Side chain swaps in a minibinder against cobalt-precorrin-5B methyltransferase

The target was cobalt-precorrin-5B (C(1))-methyltransferase from Falsochrobactrum, possibly just one domain of it. Its site was a set of strands bearing aromatic and other uncharged side chains, bordered by loops carrying glutamates.

Target sequence: MNDETLPENKTSTETPEEAIGTYATAAAKAALTALITGNFPDPVGIILPDGEVPYFQLAYEGLGEGYAMAGIIRHEDHMQDEPGDSEGTTIISTVFPAPPGSGIIFQAGEGVDETALDPLSRRLTMEICEHICAEYDLPADLVVTISIPQSEAPH

The binder, a helical protein of 65 residues, met this site mainly through its second helix.

Starting sequence: MRRRRLRLRFKTPGEIVAYVLREYPDVELKAAVANVLARSFPRKMSFEEVADEIEEVVEEYERRR

Modelled complex:
């Protein structure tokens, strides 16, 4: 879609990074909720600026003392005919506590650079995390790492 | 930590992560450990593989500082 429409049409803002950012936001919400409550919301829903409330099924959950992570698979019109195999892009958000006064720190993990998360997605993730922390009377001092790992080891 | 294999000391990745992050609270190591855990799911890594990769990450971190 994006390549064939770029040179001729209006200034569209649709990019893969924007779509991935929504998944990273949802995964971060799920991970933070689990870090606080011990339970992952699955599916996890987020309220987008346009008022839509998409829900995401978690493909991966990890929880321990001092971290939580959640993963969501983004399918690119690929049928899921072979469960457990590579079928799309895995977006993983990992949440760690941070020292008091840190605020929310974003880190680019494997497969992610600074341009992979647009400013809107970063702001939405921060607002959601601050809201959740406030609901539980906790300071919003966190490290959030966003990763897009490959399903196969590189050759 | 050199002779003590993480895969022999612990039963789950979460136990290993808790141990490592308590011993080494640096943000750089957090990111490296997070990357091992993140790729473990789509690559369907066994517990032993995850433990060994975290151990390698920690050993590399120790060599650099």
């Amino acid at each position: 879609m994006n390549d064939e429409t770029l040179p001729e049409n209006k200034t569209s803002t649709e990019t893969p990074e924007e779509a991935i950012g929504t998944y990273a936001t949802a995964a971060a919400k799920a991970a933070l909720t689990a870090l606080i409550t011990g339970n992952f919301p699955d599916p996890v829903g987020i309220i987008l600026p346009d008022g839509e409330v998409p829900y995401f099924q978690l493909a991966y959950e990890g929880l321990g003392e001092g971290y939580a992570m959640a993963g969501i698979i983004r399918h690119e019109d690929h049928m899921q005919d072979e469960p457990g195999d590579s079928e799309g892009t895995t977006i993983i958000s990992t949440v760690f506590p941070a020292p008091p006064g840190s605020g929310i720190i974003f880190q680019a993990g494997e497969g992610v650079d600074e341009t992979a998360l647009d400013p809107l997605s970063r702001r939405l993730t921060m607002e959601i995390c601050e809201h959740i922390c406030a609901e539980y009377d906790l300071p919003a001092d966190l490290v959030v790492t966003i990763s897009i790992p490959q399903s196969e080891a590189p050759h | 930590m050199r002779r003590r294999r993480l895969r022999l000391r612990f039963k789950t990745p979460g136990e290993i992560v808790a141990y490592v992050l308590r011993e080494y609270p640096d943000v750089e190591l957090k990111a490296a450990v997070a990357n091992v855990l993140a790729r473990s799911f789509p690559r369907k890594m066994s517990f032993e593989e995850v433990a060994d990769e975290i151990e390698e990450v920690v050993e590399e971190y120790e060599r650099r500082r």

All structures and effects on binding here were computed, so they are plausible estimates rather than measurements. Each design was made from the best so far, called the working design. Swapped residues always belong to the binder, and the residues they touched to the target.

The first design changed phenylalanine 41 to isoleucine and arginine 43 to glutamate. The phenylalanine had rested on Tyr60, while the arginine had a salt bridge with Glu110 and a hydrogen bond to the Gln150 backbone. Predicted affinity fell, and the binder could not be placed reliably. A negative charge near Glu110 may have contributed.

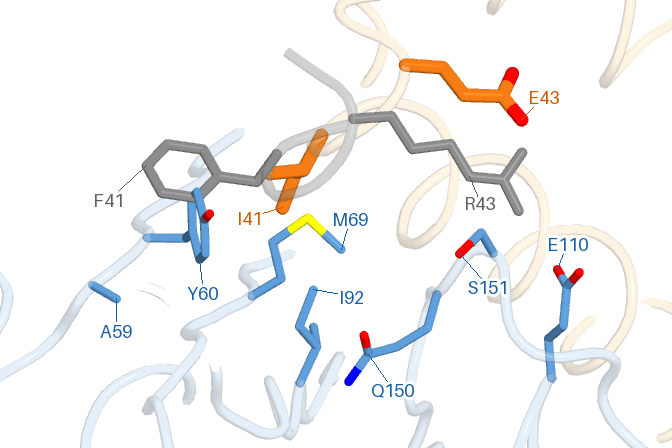
Phenylalanine 41 to isoleucine and arginine 43 to glutamate, with old side chains gray, new ones orange and target residues, including Tyr60 and Glu110, blue. Throughout, dashed lines are the polar contacts of just the one model drawn; the text counts only contacts that most of the models share.

Next came alanine 31 to histidine, at a position lying against Gln107. This swap was predicted to be deleterious. No dependable binding arrangement emerged, so contacts could not explain why.

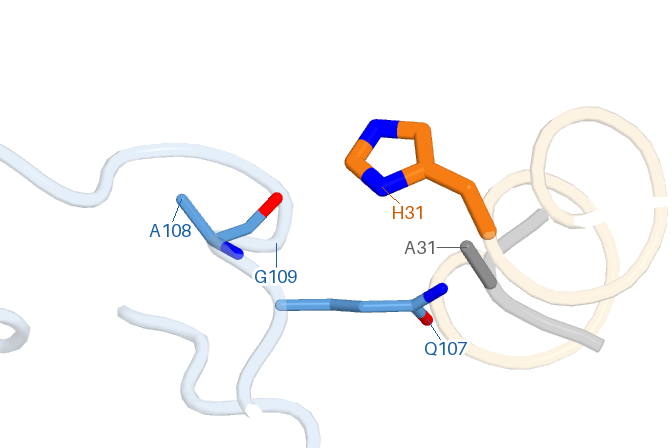
Alanine 31 to histidine beside target Gln107, Ala108 and Gly109.

Proline 42 to asparagine was paired with arginine 43 to tyrosine. The proline had touched Pro149 and Ser151, the arginine Glu110 and Gln150. The pair underperformed in silico. Its placement was uncertain, and neither swap could be blamed alone.

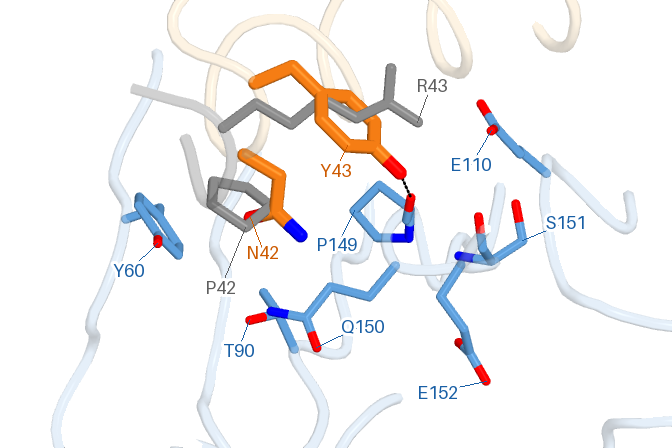
Proline 42 to asparagine and arginine 43 to tyrosine near target Glu110, Pro149 and Ser151.

Valine 27 to isoleucine and proline 42 to histidine altered one contact with Gln107 and another with Pro149 and Ser151. Predicted affinity was lower. The isoleucine reached Ile105 and bonded through its backbone to Gln107, and the histidine kept the proline's partners. However, the binder's Arg43 lost its salt bridge and hydrogen bond, perhaps disturbed by its bulkier neighbor.

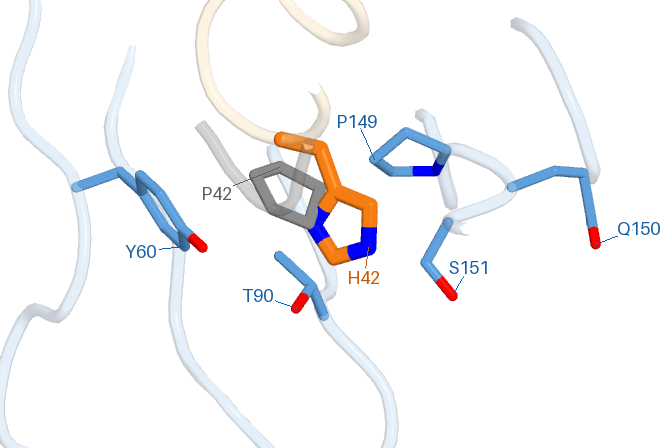
Proline 42 to histidine beside target Pro149 and Ser151.

Asparagine 35 to valine replaced a side chain that touched Gly109 and hydrogen bonded to Ser147 and the Glu110 backbone. Predicted affinity rose, making this the working design. The valine kept only the Gly109 contact, while the binder's Lys30 gained a hydrogen bond to the Pro97 backbone. Polar groups must shed water to bind, so the asparagine's bonds may have offered little net benefit in this setting.

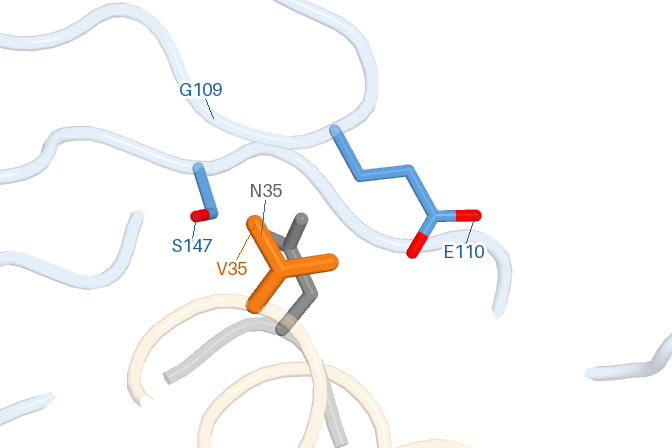
Asparagine 35 to valine beside target Gly109, Glu110 and Ser147.

The next design combined lysine 30 to methionine with alanine 31 to arginine. The lysine had met Phe96 and Pro97, the alanine Gln107. The combination was predicted to be beneficial, and both swaps were kept. Methionine settled against Phe96 and Val143, a plausible home for a nonpolar chain, while arginine lay along Gln107 and hydrogen bonded to the Ala108 backbone. Either could have supplied the gain.

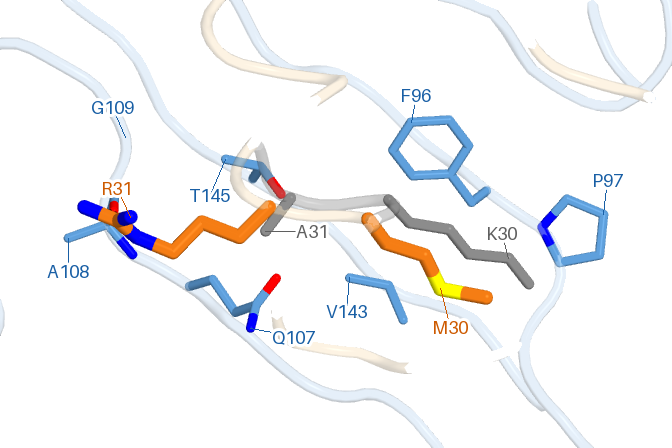
Lysine 30 to methionine and alanine 31 to arginine near target Phe96, Ala108 and Val143.

Arginine 31 to leucine and arginine 43 to alanine then replaced the partners of Gln107 and Ala108, and of Glu110 and Ser151, respectively. Predicted affinity fell sharply. Leucine still touched Gln107 but could not bond to Ala108, and alanine made no lasting contact. Losing both polar links probably mattered.

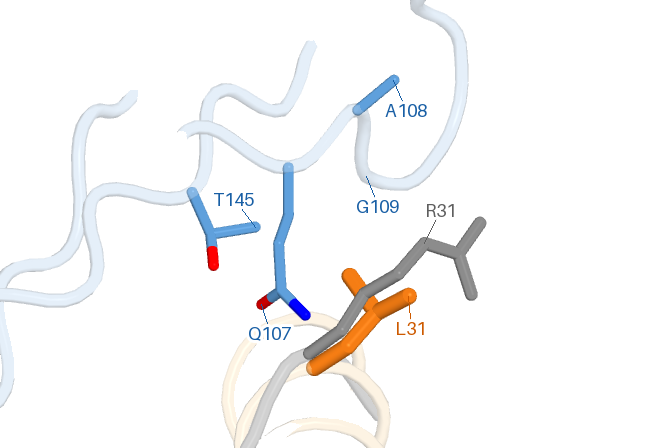
Arginine 31 to leucine beside target Gln107 and Ala108.

Valine 35 to aspartate, next to Gly109, came with proline 42 to valine, next to Pro149 and Ser151. Together they were predicted to be neutral and were not adopted. Aspartate hydrogen bonded to Ser147 and the Glu110 backbone, and the new valine added Tyr60 and Thr90 as partners. Repulsion between the aspartate and Glu110 may have offset these additions.

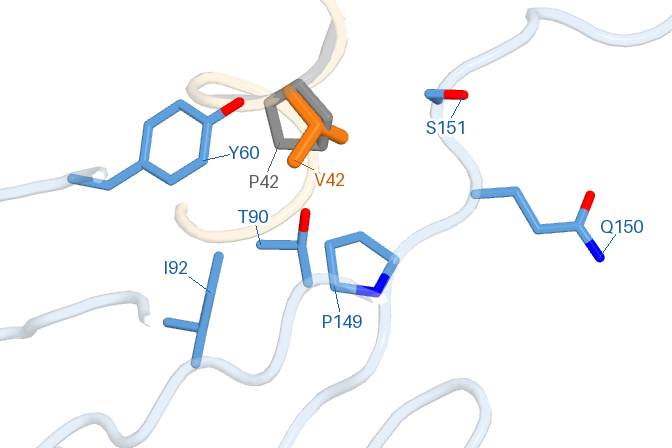
Proline 42 to valine among target Tyr60, Thr90, Pro149 and Ser151.

A broader design changed alanine 18 to glutamate, arginine 22 to alanine, alanine 38 to valine and arginine 39 to leucine. In that order, the old residues had touched Glu65, grazed Glu65, rested on Ile92 and formed a salt bridge with Glu110. Predicted affinity was much lower, with no reliable placement. Making the binder more negative opposite these glutamates was one likely cause.

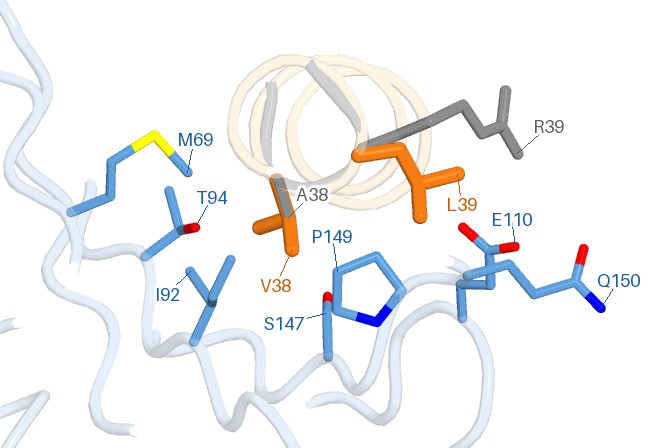
Alanine 38 to valine and arginine 39 to leucine, overlaid on the earlier pose near target Ile92 and Glu110.

Valine 35 to asparagine restored the original residue beside Gly109, while phenylalanine 41 to alanine removed a ring touching Tyr60, Glu61, Gly62 and Met69. This outperformed the working design in silico and replaced it. Asparagine regained its hydrogen bonds, alanine touched only Tyr60, and the binder's Val33 and Leu37 reached Phe96. Since valine had earlier been preferred at 35, the smaller residue at 41 may have helped by letting the helix reseat, though it was never tested alone.

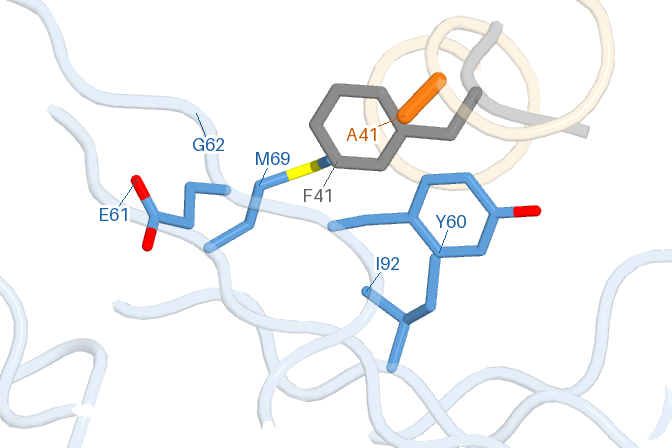
Phenylalanine 41 to alanine beside target Tyr60 and Met69.

Valine 27 to isoleucine, arginine 31 to valine, leucine 37 to phenylalanine and alanine 38 to valine followed together. The first two positions had bonded to Gln107 and Ala108, the leucine had met Tyr67 and Phe96, and the alanine Ile92. The set was predicted to be strongly deleterious and found no clear seat. Isoleucine and valine branch close to the backbone, which may have suited this helix poorly.

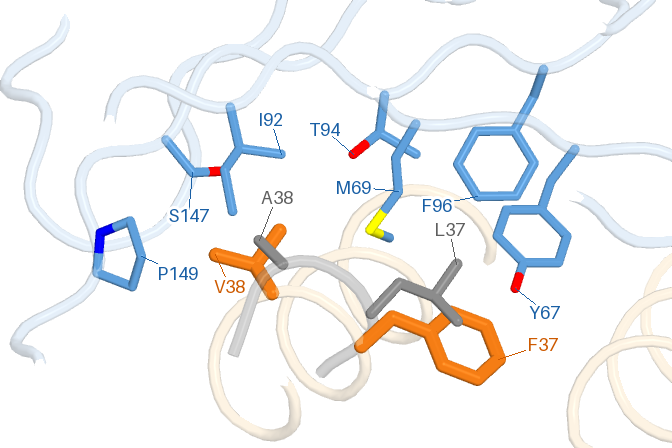
Leucine 37 to phenylalanine and alanine 38 to valine near target Tyr67, Ile92 and Phe96.

Another design took glycine 14 to tyrosine, valine 17 to glutamine, valine 27 to glutamine and alanine 38 to threonine. The glycine had skimmed Gly64, Glu65 and Tyr67; position 17 had touched Gly66, Tyr67 and Phe96; the others had met Gln107 and Ile92. It underperformed badly in silico, leaving its position unresolved. Polar groups may have been unwelcome against the aromatic rings and Ile92.

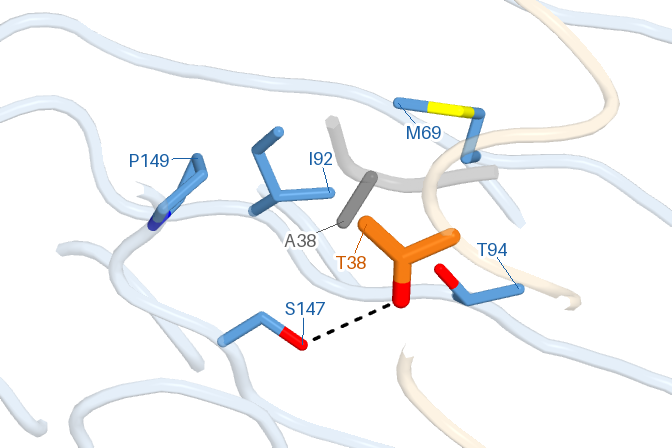
Alanine 38 to threonine near target Ile92 and Thr94.

Valine 17 to alanine trimmed that same contact with Gly66, Tyr67 and Phe96, while arginine 43 to lysine replaced the partner of the Gln150 backbone. Predicted affinity fell steeply. Alanine retained only Phe96, and lysine merely brushed Gln150. Reduced cover of the aromatic patch was a plausible cause.

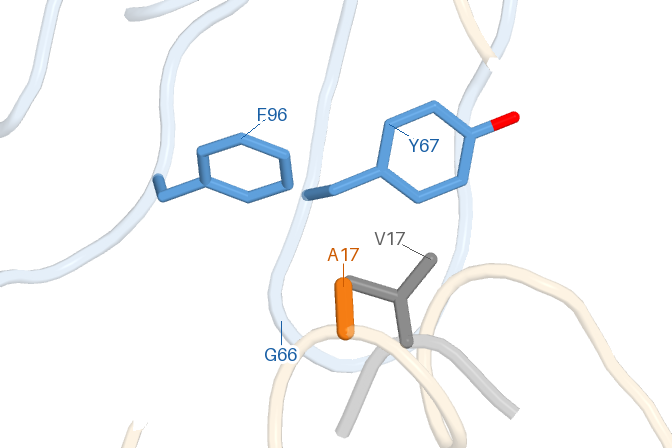
Valine 17 to alanine beside target Gly66, Tyr67 and Phe96.

Glycine 14 to arginine and valine 17 to isoleucine enlarged the residues skimming Gly64 and covering Tyr67 and Phe96. The result was lower predicted affinity. Arginine reached Leu63 and Gly64, but isoleucine touched only Tyr67, and the binder's Leu37 also left Phe96. Extra bulk may have shifted the binder away from that ring.

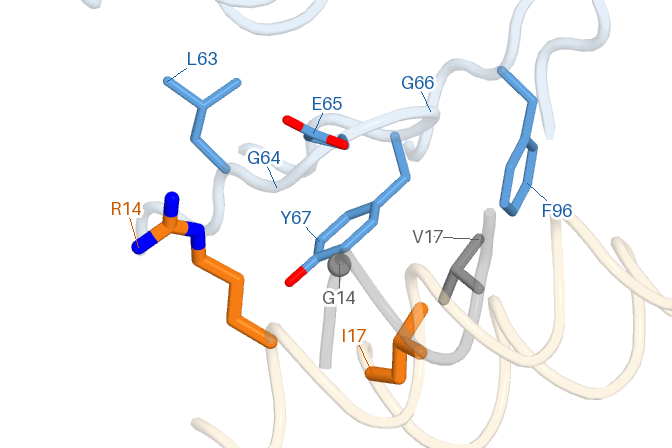
Glycine 14 to arginine and valine 17 to isoleucine near target Gly64, Tyr67 and Phe96.

Alanine 34 to glutamine was tried with leucine 37 to phenylalanine. The alanine had sat among Thr94, Phe96 and Thr145, the leucine against Tyr67 and Phe96. Predicted affinity was far lower. Both positions kept their partners, and glutamine added hydrogen bonds to Thr145 and the backbones of Thr94 and Val143. Yet the binder's bonds to Gln107 and Ser147 vanished, suggesting that the larger residues displaced the helix.

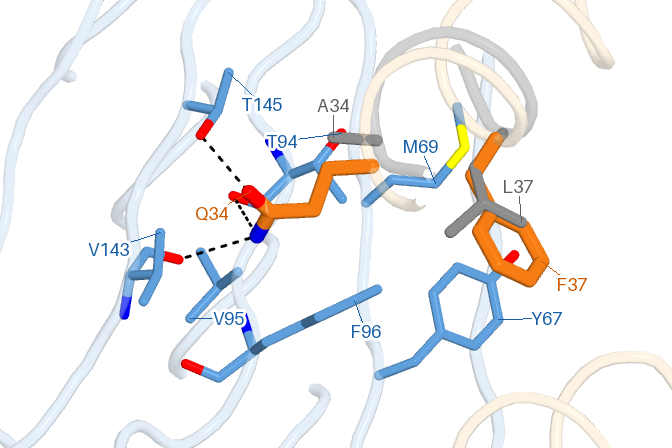
Alanine 34 to glutamine and leucine 37 to phenylalanine near target Thr94, Phe96 and Thr145.

Arginine 31 to tyrosine and arginine 43 to glutamate replaced residues bonded to the Ala108 and Gln150 backbones. These swaps were predicted to be highly deleterious. Tyrosine preserved the Ala108 bond, but glutamate scarcely reached Gln150, and the binder's Asn35 lost its bond to Ser147. Added negative charge may again have been unfavorable.

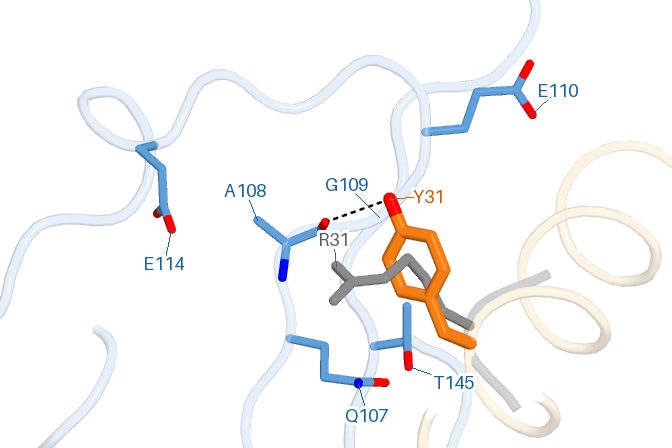
Arginine 31 to tyrosine beside target Gln107, Ala108 and Gly109.

Arginine 39 to lysine and arginine 43 to alanine changed the residues holding the Glu110 salt bridge and the Gln150 hydrogen bond. Predicted affinity was about the same, and the working design stayed. Lysine only grazed Pro149 and alanine had no steady partner, so those links appeared dispensable here.

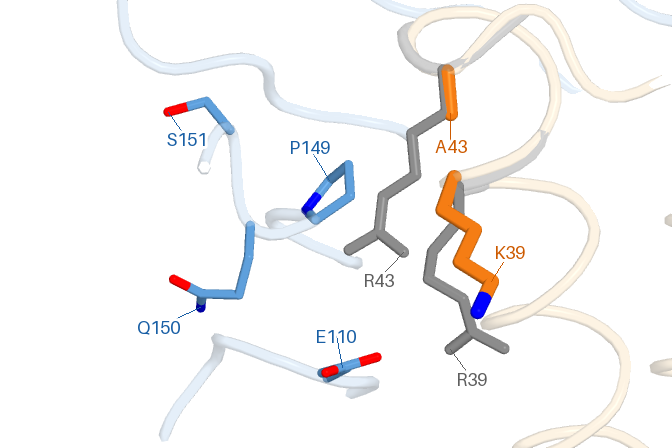
Arginine 39 to lysine and arginine 43 to alanine near target Glu110 and Gln150.

Alanine 18 to arginine and proline 42 to valine were combined with valine 50 to threonine and glutamate 62 to leucine. The alanine had touched Glu65 and the proline Tyr60 and Ser151; the other two, in the third helix, had no steady target contact. Predicted affinity rose, and all four swaps were kept. Arginine formed a salt bridge with Glu65 and valine added Pro149, while positions 50 and 62 stayed out of contact. The salt bridge was a plausible contributor, though no swap was isolated.

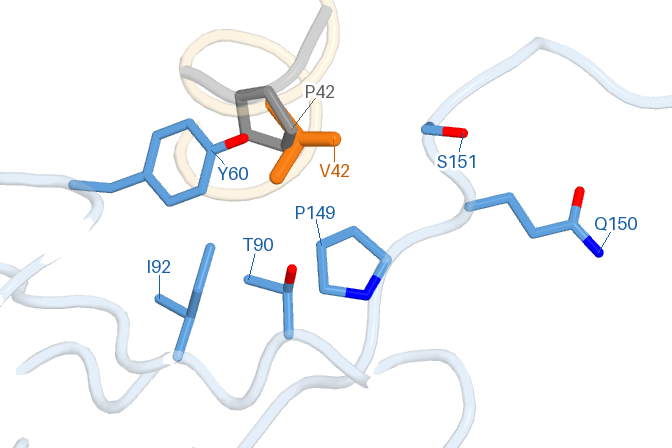
Proline 42 to valine beside target Tyr60, Pro149 and Ser151.

That design was the best overall, with a confidently modelled interface and far higher predicted affinity than the start.

Final sequence: MRRRRLRLRFKTPGEIVRYVLREYPDVELMRAVANVLARSAVRKMSFEETADEIEEVVEEYLRRR

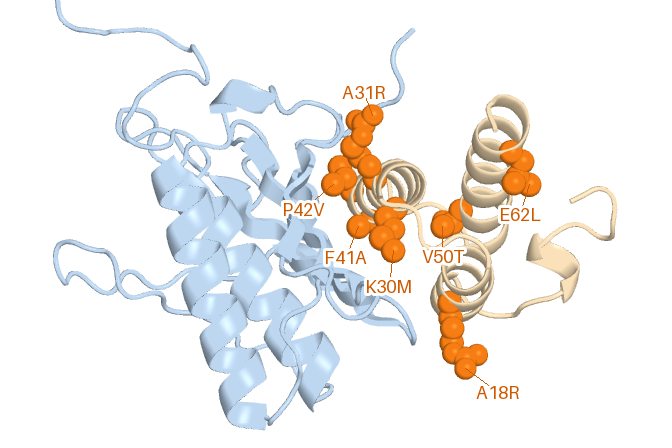
The final complex, with the target pale blue, the binder pale orange and side chains differing from the start as orange spheres.

The predictions favored a close nonpolar fit over the target's strands. The binder's Val17, Leu21, Met30, Val33 and Leu37 covered the patch around target Tyr67 and Phe96, while alanines at 34, 38 and 41 apparently let the second helix lie close. Around them, binder Val27 and Arg31 bonded to target Gln107 and Ala108, Arg18 paired with target Glu65, and Val42 met target Tyr60 and Pro149. Binder position 35 accepted asparagine or valine, and the arginines at 39 and 43 could give way together to lysine and alanine.

The predictions disfavored histidine at binder position 31. They also went against designs that enlarged 34 or 38, replaced Val17, or put glutamate at 18 or 43 near the acidic loops, although those lessons came from combined swaps. Extra hydrogen bonds did not guarantee higher predicted affinity, and the fit of the whole helix seemed to matter more.